Researcher: The target is a bacterial YHS domain protein, possibly one domain of it: MTTDSHDPLHDNHQEGQLSMTQNHPPELQGHCPVAYFAVGEPMKGDPQFSSTHDGKVYHFANEEAKQEFDTNPDRYIPAYGGQCAFGISIDKEFEACPTNFKIIDGKLHLFLKNDETDALELWNREDEAKCLANADRHWSARR

The starting binder is a nanobody, numbered sequentially: DVQLQASGGGSVQAGGSLRLSCVASQNITRFSLLGWYRQVPGSQRERVALIFAGVINYAGSVEGRFTISRDNAKNSIYLQMNNLKPEDSAVYYCRADGSGEYWGQGTQVTVSS

Predicted structure:
């Protein structure tokens, strides 16, 4: 019973595994960027449904979400590189929590959340138009 | 429950200085955001200065003239306002946030031209 057509070399074909491999974790901690829009909730993606866009790796909840992203990636990539929007509005980078989000003017925005701070709550207590203008200005200066 | 008591407002000629104080009834180190906001009648409250997670930020209109600071031992937040202009006239409110939202009662600043 040695005729199993499973080929270990195909299964182990990993790019860069034996060289100076850089770690390329998925954006949004592996959450599907399409799900925020399609179902209004953060959902973990499956690594089997993956795309690379501008050198960044995204996982998707299913094949349909992957195809939608591949067709229209700019609709779904998060604002400010996925950084906390409140932080960018004050010219500071904080890692955002993928479950702490708001869709503003058709764009996914993410916010820091930990045991001490909920930056989405802070953001909602500000003048949102001014926060967005400040964040856009600071983000543009970083590129 | 946290109480914030703001003080230090008053009337001053353009070019003058004022120092606002805000005393909290609890330890201010528990808050991730400390700040000063201002409001003129008929307008929304606007951010003037804040300390968020150790980062200080100022509105562009006050940068270089105003300085926010804190004294944890006195549970106090300050706003030093230098080179005041008539457009700085407003009610100034201190804010502590991040584990509940709290505002001071406001202190009036009036700058005469």
């Amino acid at each position: 019973m040695t005729t199993d057509s499973h080929d270990p070399l195909h299964d182990n074909h990993q790019e860069g595994q034996l060289s100076m491999t850089q770690n390329h974790p998925p954006e949004l901690q592996g959450h599907c960027p399409v799900a925020y829009f399609a179902v209004g909730e953060p959902m973990k993606g499956d690594p089997q449904f993956s795309s690379t866009h501008d050198g960044k790796v995204y996982h998707f909840a299913n094949e349909e979400a992957k195809q939608e992203f591949d067709t229209n990636p700019d609709r779904y990539i998060p604002a400010y590189g996925g950084q906390c929007a409140f932080g960018i509005s004050i010219d500071k980078e904080f890692e955002a929590c993928p479950t702490n989000f708001k869709i503003i003017d058709g764009k996914l925005h993410l916010f820091l959340k930990n045991d001490e701070t909920d930056a989405l709550e802070l953001w909602n207590r500000e003048d949102e138009a001014k926060c967005l203008a400040n964040a856009d200005r600071h983000w543009s200066a970083r590129r | 429950d946290v109480q914030l008591q703001a003080s230090g407002g008053g009337s001053v000629q353009a070019g003058g200085s004022l120092r606002l104080s805000c005393v909290a009834s609890q330890n201010i180190t528990r808050f991730s955001l400390l700040g000063w906001y201002r409001q003129v009648p008929g307008s929304q409250r606007e951010r003037v200065a804040l300390i968020f997670a150790g980062v200080i930020n100022y509105a562009g209109s006050v940068e270089g003239r105003f300085t926010i600071s804190r004294d944890n031992a006195k549970n106090s937040i300050y706003l030093q306002m230098n080179n005041l202009k008539p457009e700085d006239s407003a009610v100034y409110y201190c804010r502590a946030d991040g584990s509940g939202e709290y505002w001071g009662q406001g202190t009036q600043v009036t700058v005469s031209s």

How does it sit?

Modeller: The binder's CDR2 residue Phe52 lies against the target's hydrophobic Phe86, Ile90, Phe94 and Leu122. Nearby, CDR3's Asp97 and Glu101 form salt bridges with target Arg125, and Arg95 pairs with target Glu126. All structures and changes in binding here are computed, not measured.

Researcher: What do Phe52Asn and Asn57Leu do in CDR2?

Modeller: The variant ranks lower and is dropped. Phe52 covered the hydrophobic patch and Asn57 touched target Ile90; now no reliable pose emerges. Replacing the ring with a small polar amide is a plausible cause, though the mutations aren't separated.

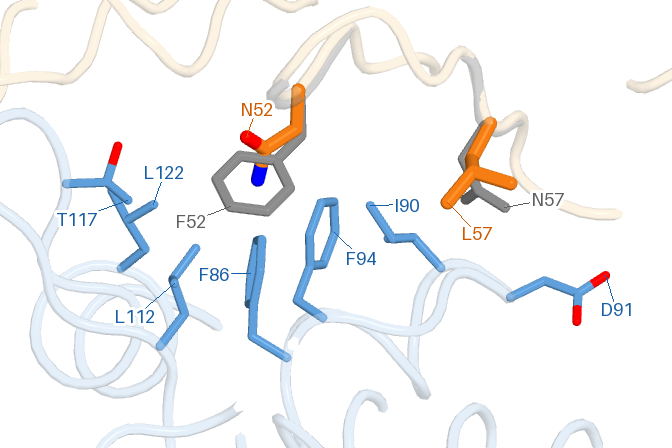
Phe52Asn and Asn57Leu laid onto the earlier pose near target Phe86, Ile90 and Phe94, with old side chains gray, new ones orange and target residues blue. In every panel, a dashed line is a polar contact in that particular model; a bond that most other predictions lack is treated as absent in the text.

Researcher: And Asn57Thr alone?

Modeller: Predicted affinity rises, making this the best design so far. Threonine keeps the contact with target Ile90 and adds a hydrogen bond to its backbone. Binder Leu50 leaves Ile90, while framework Arg47 reaches it and hydrogen-bonds to target Ser89. Threonine's methyl and hydroxyl seem suited to this partly polar edge.

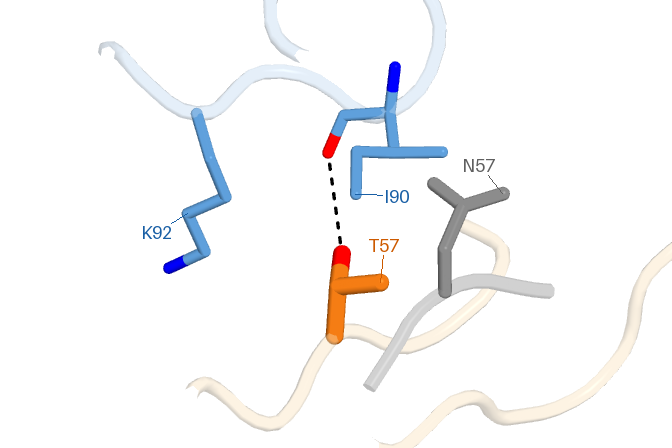
Asn57Thr beside target Ile90 and Lys92.

Researcher: What about adding Ala53Gln and Val55Asp, also in CDR2?

Modeller: The pair ranks higher, and both are carried forward. Like alanine, Gln53 touches target Phe94, but it also reaches Leu112 and hydrogen-bonds to Thr117. Asp55 gives up valine's contact with Phe94 and stays against target Lys92, whose charge may suit it. Either could supply the gain.

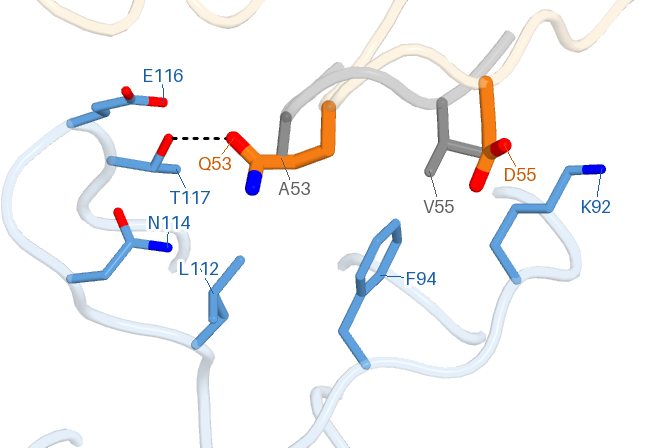
Ala53Gln and Val55Asp with target Lys92, Phe94, Leu112 and Thr117.

Researcher: Suppose those positions then get Gln53Ala and Asp55Phe?

Modeller: Predicted affinity falls sharply, with no dependable pose, so Gln53 and Asp55 stay. Alanine cannot make glutamine's hydrogen bond, but earlier designs managed with it, which casts suspicion on the bulky ring beside target Lys92.

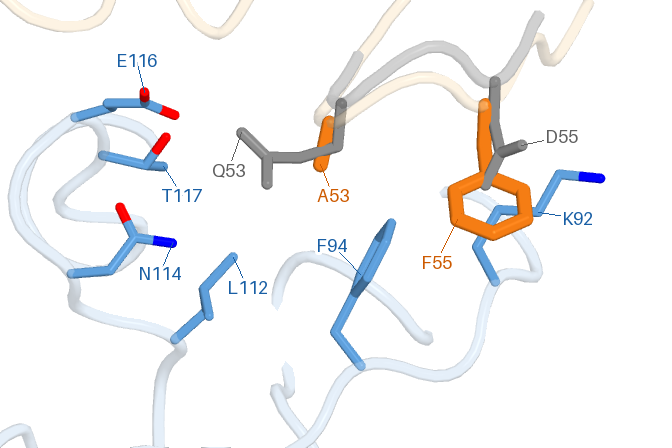
Gln53Ala and Asp55Phe with target Lys92, Phe94 and Thr117.

Researcher: How do Ile56Leu in CDR2 and Asp97Lys in CDR3 fare?

Modeller: They rank far lower and are discarded. Ile56 only grazed target Lys92, whereas Asp97 paired with Arg125. The new arrangement is uncertain, but lysine would bring like charges together, the likelier problem.

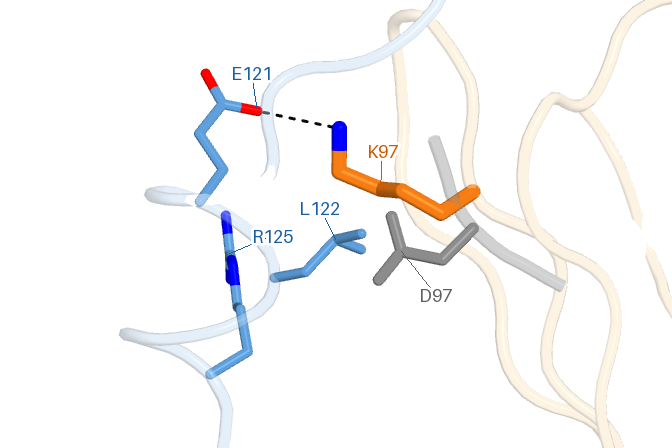
Asp97Lys near target Glu121, Leu122 and Arg125.

Researcher: What about Ser32Arg in CDR1 with Asp97Gln?

Modeller: That is expected to be a much weaker binder, so neither is kept. Ser32 hydrogen-bonded to target Thr117, where arginine might crowd, and neutral glutamine cannot form a salt bridge with Arg125. Without a credible pose, both explanations remain inferences.

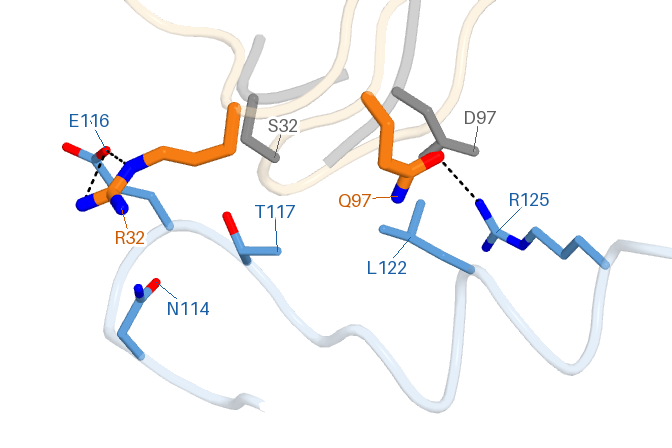
Ser32Arg and Asp97Gln with target Thr117, Leu122 and Arg125.

Researcher: And Phe52Ser with Glu101Gln in CDR3?

Modeller: This variant badly underperforms in silico, cannot be placed reliably, and is set aside. Serine is too small and polar to replace the ring on the hydrophobic patch, and glutamine removes a charge facing target Arg125. Both could contribute.

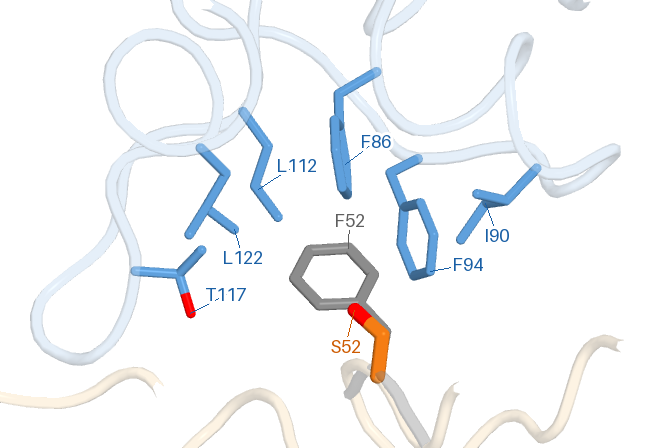
Phe52Ser laid onto the earlier pose near target Phe86, Ile90, Phe94 and Leu122.

Researcher: What happens with Phe52Met and Glu101Trp?

Modeller: Predicted affinity decreases steeply, and the best design so far stands. Methionine is hydrophobic but more flexible than phenylalanine, while tryptophan puts bulk where glutamate paired with target Arg125. No convincing pose emerges, and methionine alone remains untested.

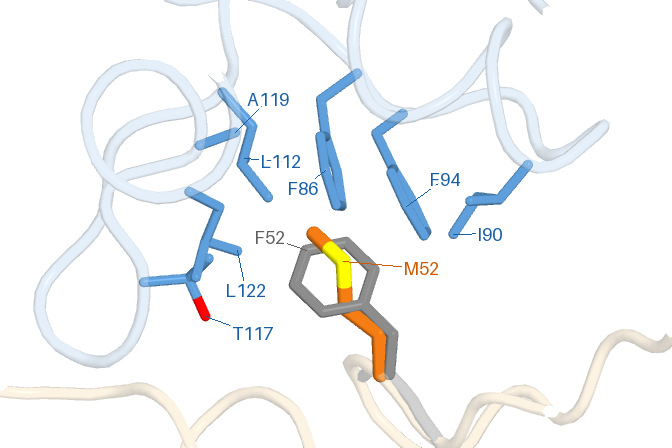
Phe52Met among target Phe86, Ile90, Phe94 and Leu122.

Researcher: What does Asp97Thr do by itself?

Modeller: It ranks far lower, so aspartate stays. Threonine still touches target Leu122 but loses both packing and the salt bridge with Arg125, while binder Leu33 shifts from Leu122 to Phe86. This single mutation suggests the negative charge matters, consistent with the lysine and glutamine trials.

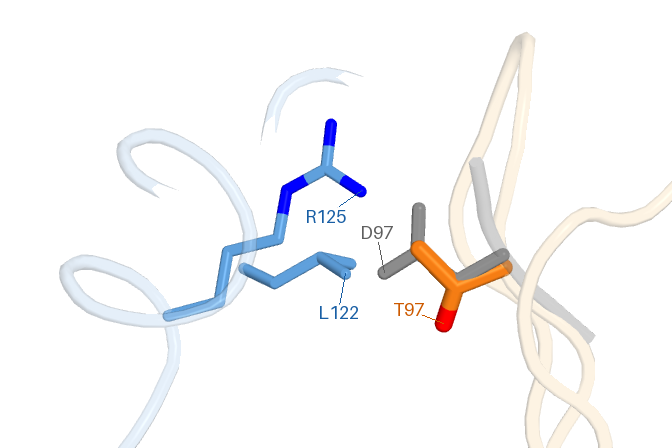
Asp97Thr beside target Leu122 and Arg125.

Researcher: How about Gln53Met with Arg95Trp in CDR3?

Modeller: A much weaker binder is predicted, and the pair is dropped. Methionine lacks the amide that bonded to target Thr117, and tryptophan lacks the charge that paired with Glu126. The pose is unresolved, and I cannot say which loss matters more.

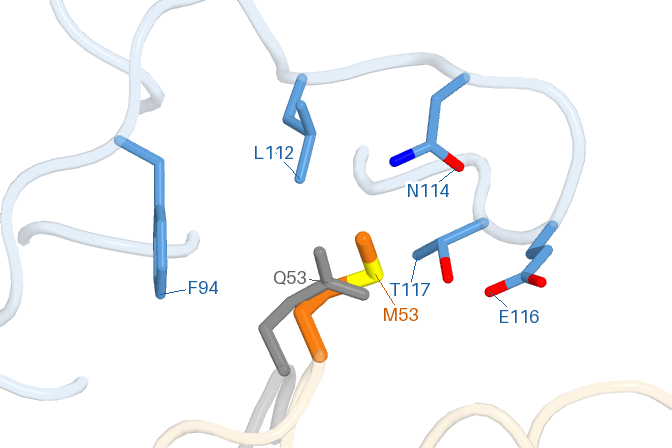
Gln53Met near target Phe94, Leu112 and Thr117.

Researcher: And Phe52Leu alone?

Modeller: Predicted affinity is about unchanged, so Phe52 stays. Leucine holds target Phe86, Ile90 and Phe94 but loses Leu112, Thr117 and Leu122. Binder Gln53 trades its packing for a hydrogen bond to target Asn114, and Ser32 bonds to the backbone of Glu116. Those bonds may offset the smaller hydrophobic footprint.

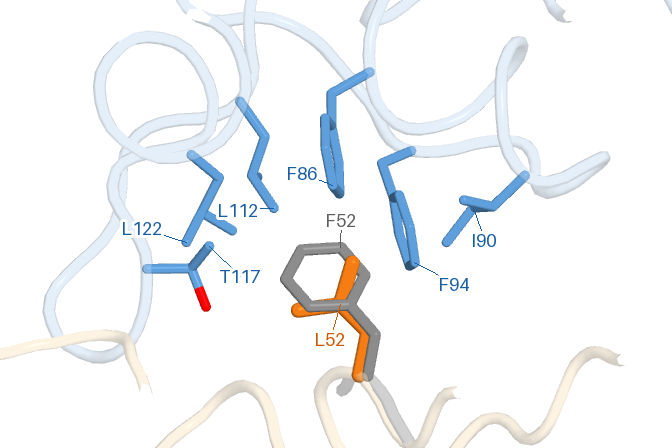
Phe52Leu among target Phe86, Ile90, Phe94 and Leu122.

Researcher: What of Ile56Glu in CDR2 with Ser99Asp in CDR3?

Modeller: This outperforms the best design so far in silico and replaces it. Before and after, position 56 only brushes target Lys92, and 99 has no lasting contact. Elsewhere, binder Gln44 gains a hydrogen bond to target Asp127 and Leu33 regains Phe86, while Ser32's hydrogen bond and Glu101's salt bridge disappear. The contacts don't clearly explain the gain.

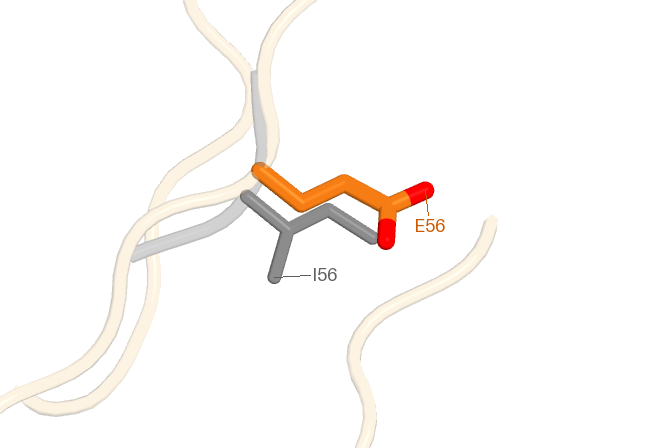
Ile56Glu, with no target residue close enough to be drawn.

Researcher: What does Ser32Ala do on that design?

Modeller: It ranks about level and isn't adopted. Alanine rests against target Thr117 as serine did, so the hydroxyl appears dispensable here.

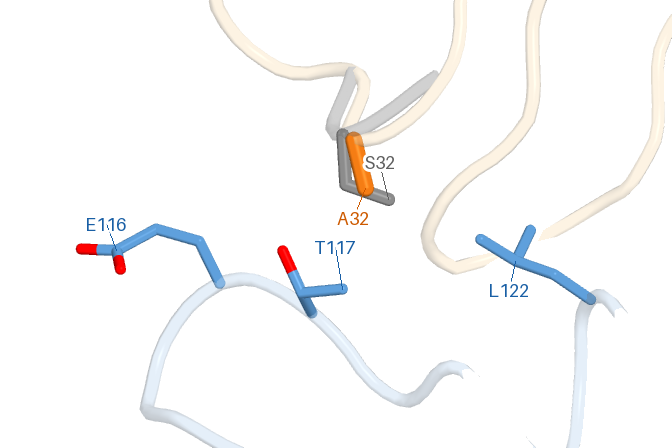
Ser32Ala near target Glu116, Thr117 and Leu122.

Researcher: And Gly98Ala with Glu101Thr, both in CDR3?

Modeller: Predicted affinity holds roughly steady, and neither is carried forward. Gly98 only skimmed target Arg125; now the backbones of Ala98 and Asp99 hydrogen-bond to it. Meanwhile, Thr101 and Asp97 pack less against that arginine, so gains and losses may cancel.

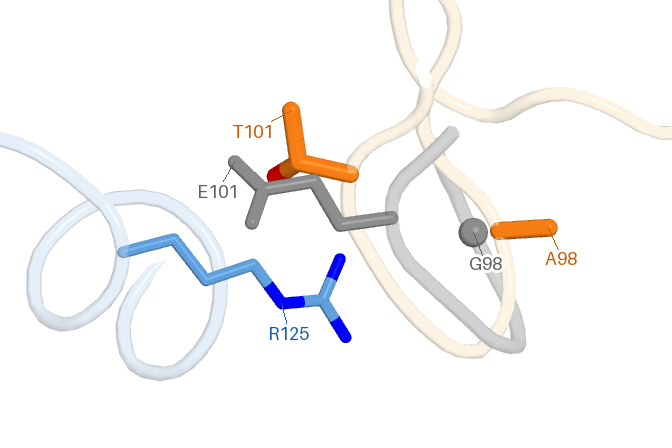
Gly98Ala and Glu101Thr beside target Arg125.

Researcher: What about Phe52Ser with Gly100Trp in CDR3?

Modeller: The variant ranks much lower, lacks a trustworthy pose, and is discarded. Serine again would leave the hydrophobic patch poorly covered. Gly100 hardly met target Arg125, but tryptophan could also distort the loop.

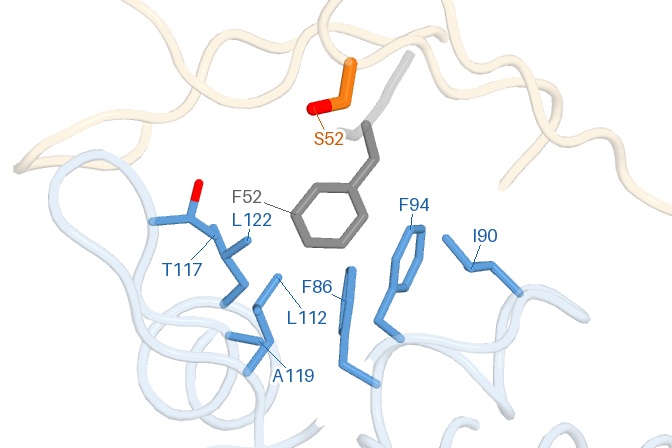
Phe52Ser laid onto the earlier pose near target Phe86, Ile90, Phe94 and Leu122.

Researcher: And Ser32Leu with Phe52Leu?

Modeller: Predicted affinity falls a long way, with no settled pose, so both are dropped. Leu52 was tolerated in an earlier design, which points toward Leu32 crowding target Thr117, or toward the combination.

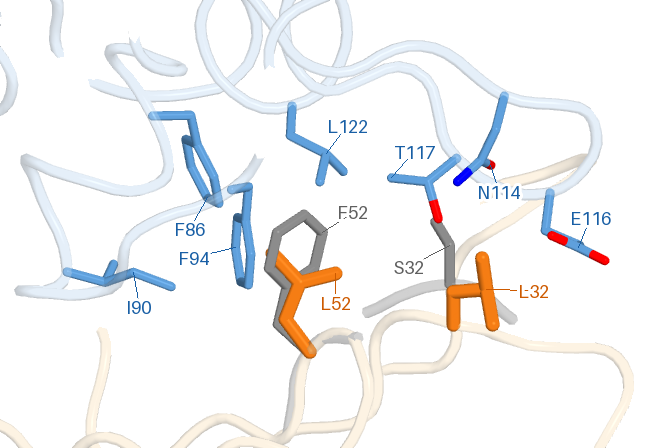
Ser32Leu and Phe52Leu with target Phe86, Phe94, Thr117 and Leu122.

Researcher: Which design comes out best overall?

Modeller: The one carrying Ala53Gln, Val55Asp, Ile56Glu, Asn57Thr and Ser99Asp. It ranks far higher than the start, with a moderately confident predicted interface.

Its sequence is: DVQLQASGGGSVQAGGSLRLSCVASQNITRFSLLGWYRQVPGSQRERVALIFQGDETYAGSVEGRFTISRDNAKNSIYLQMNNLKPEDSAVYYCRADGDGEYWGQGTQVTVSS

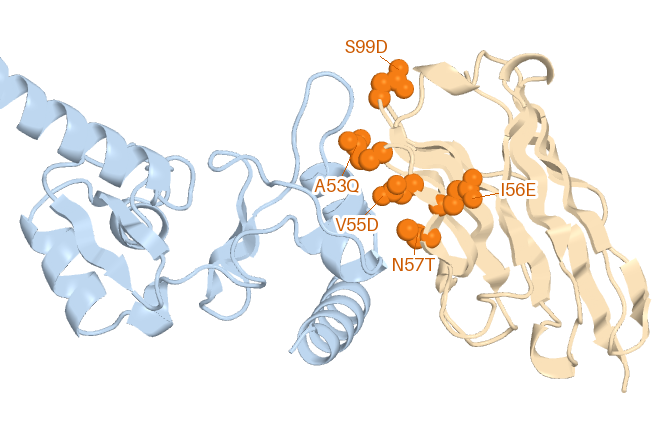
The whole final complex, with the target pale blue, the binder pale orange and side chains that differ from the start as orange spheres.

Researcher: What does this target want from a binder?

Modeller: The predictions favor a sizeable hydrophobic side chain at binder position 52, phenylalanine or possibly leucine, over target Phe86, Ile90 and Phe94, and aspartate at 97 against Arg125. Around these, they favor Thr57 by Ile90 and the pairing of Gln53 near Thr117 with Asp55 near Lys92. The best design also retains Arg95 facing Glu126 and adds acids at 56 and 99, whose role is unclear.

They most clearly disfavor losing the acid at 97. Small polar residues at 52, and bulky ones at 32, 55, 95, 100 or 101, also look worth avoiding, though each appears only alongside another mutation.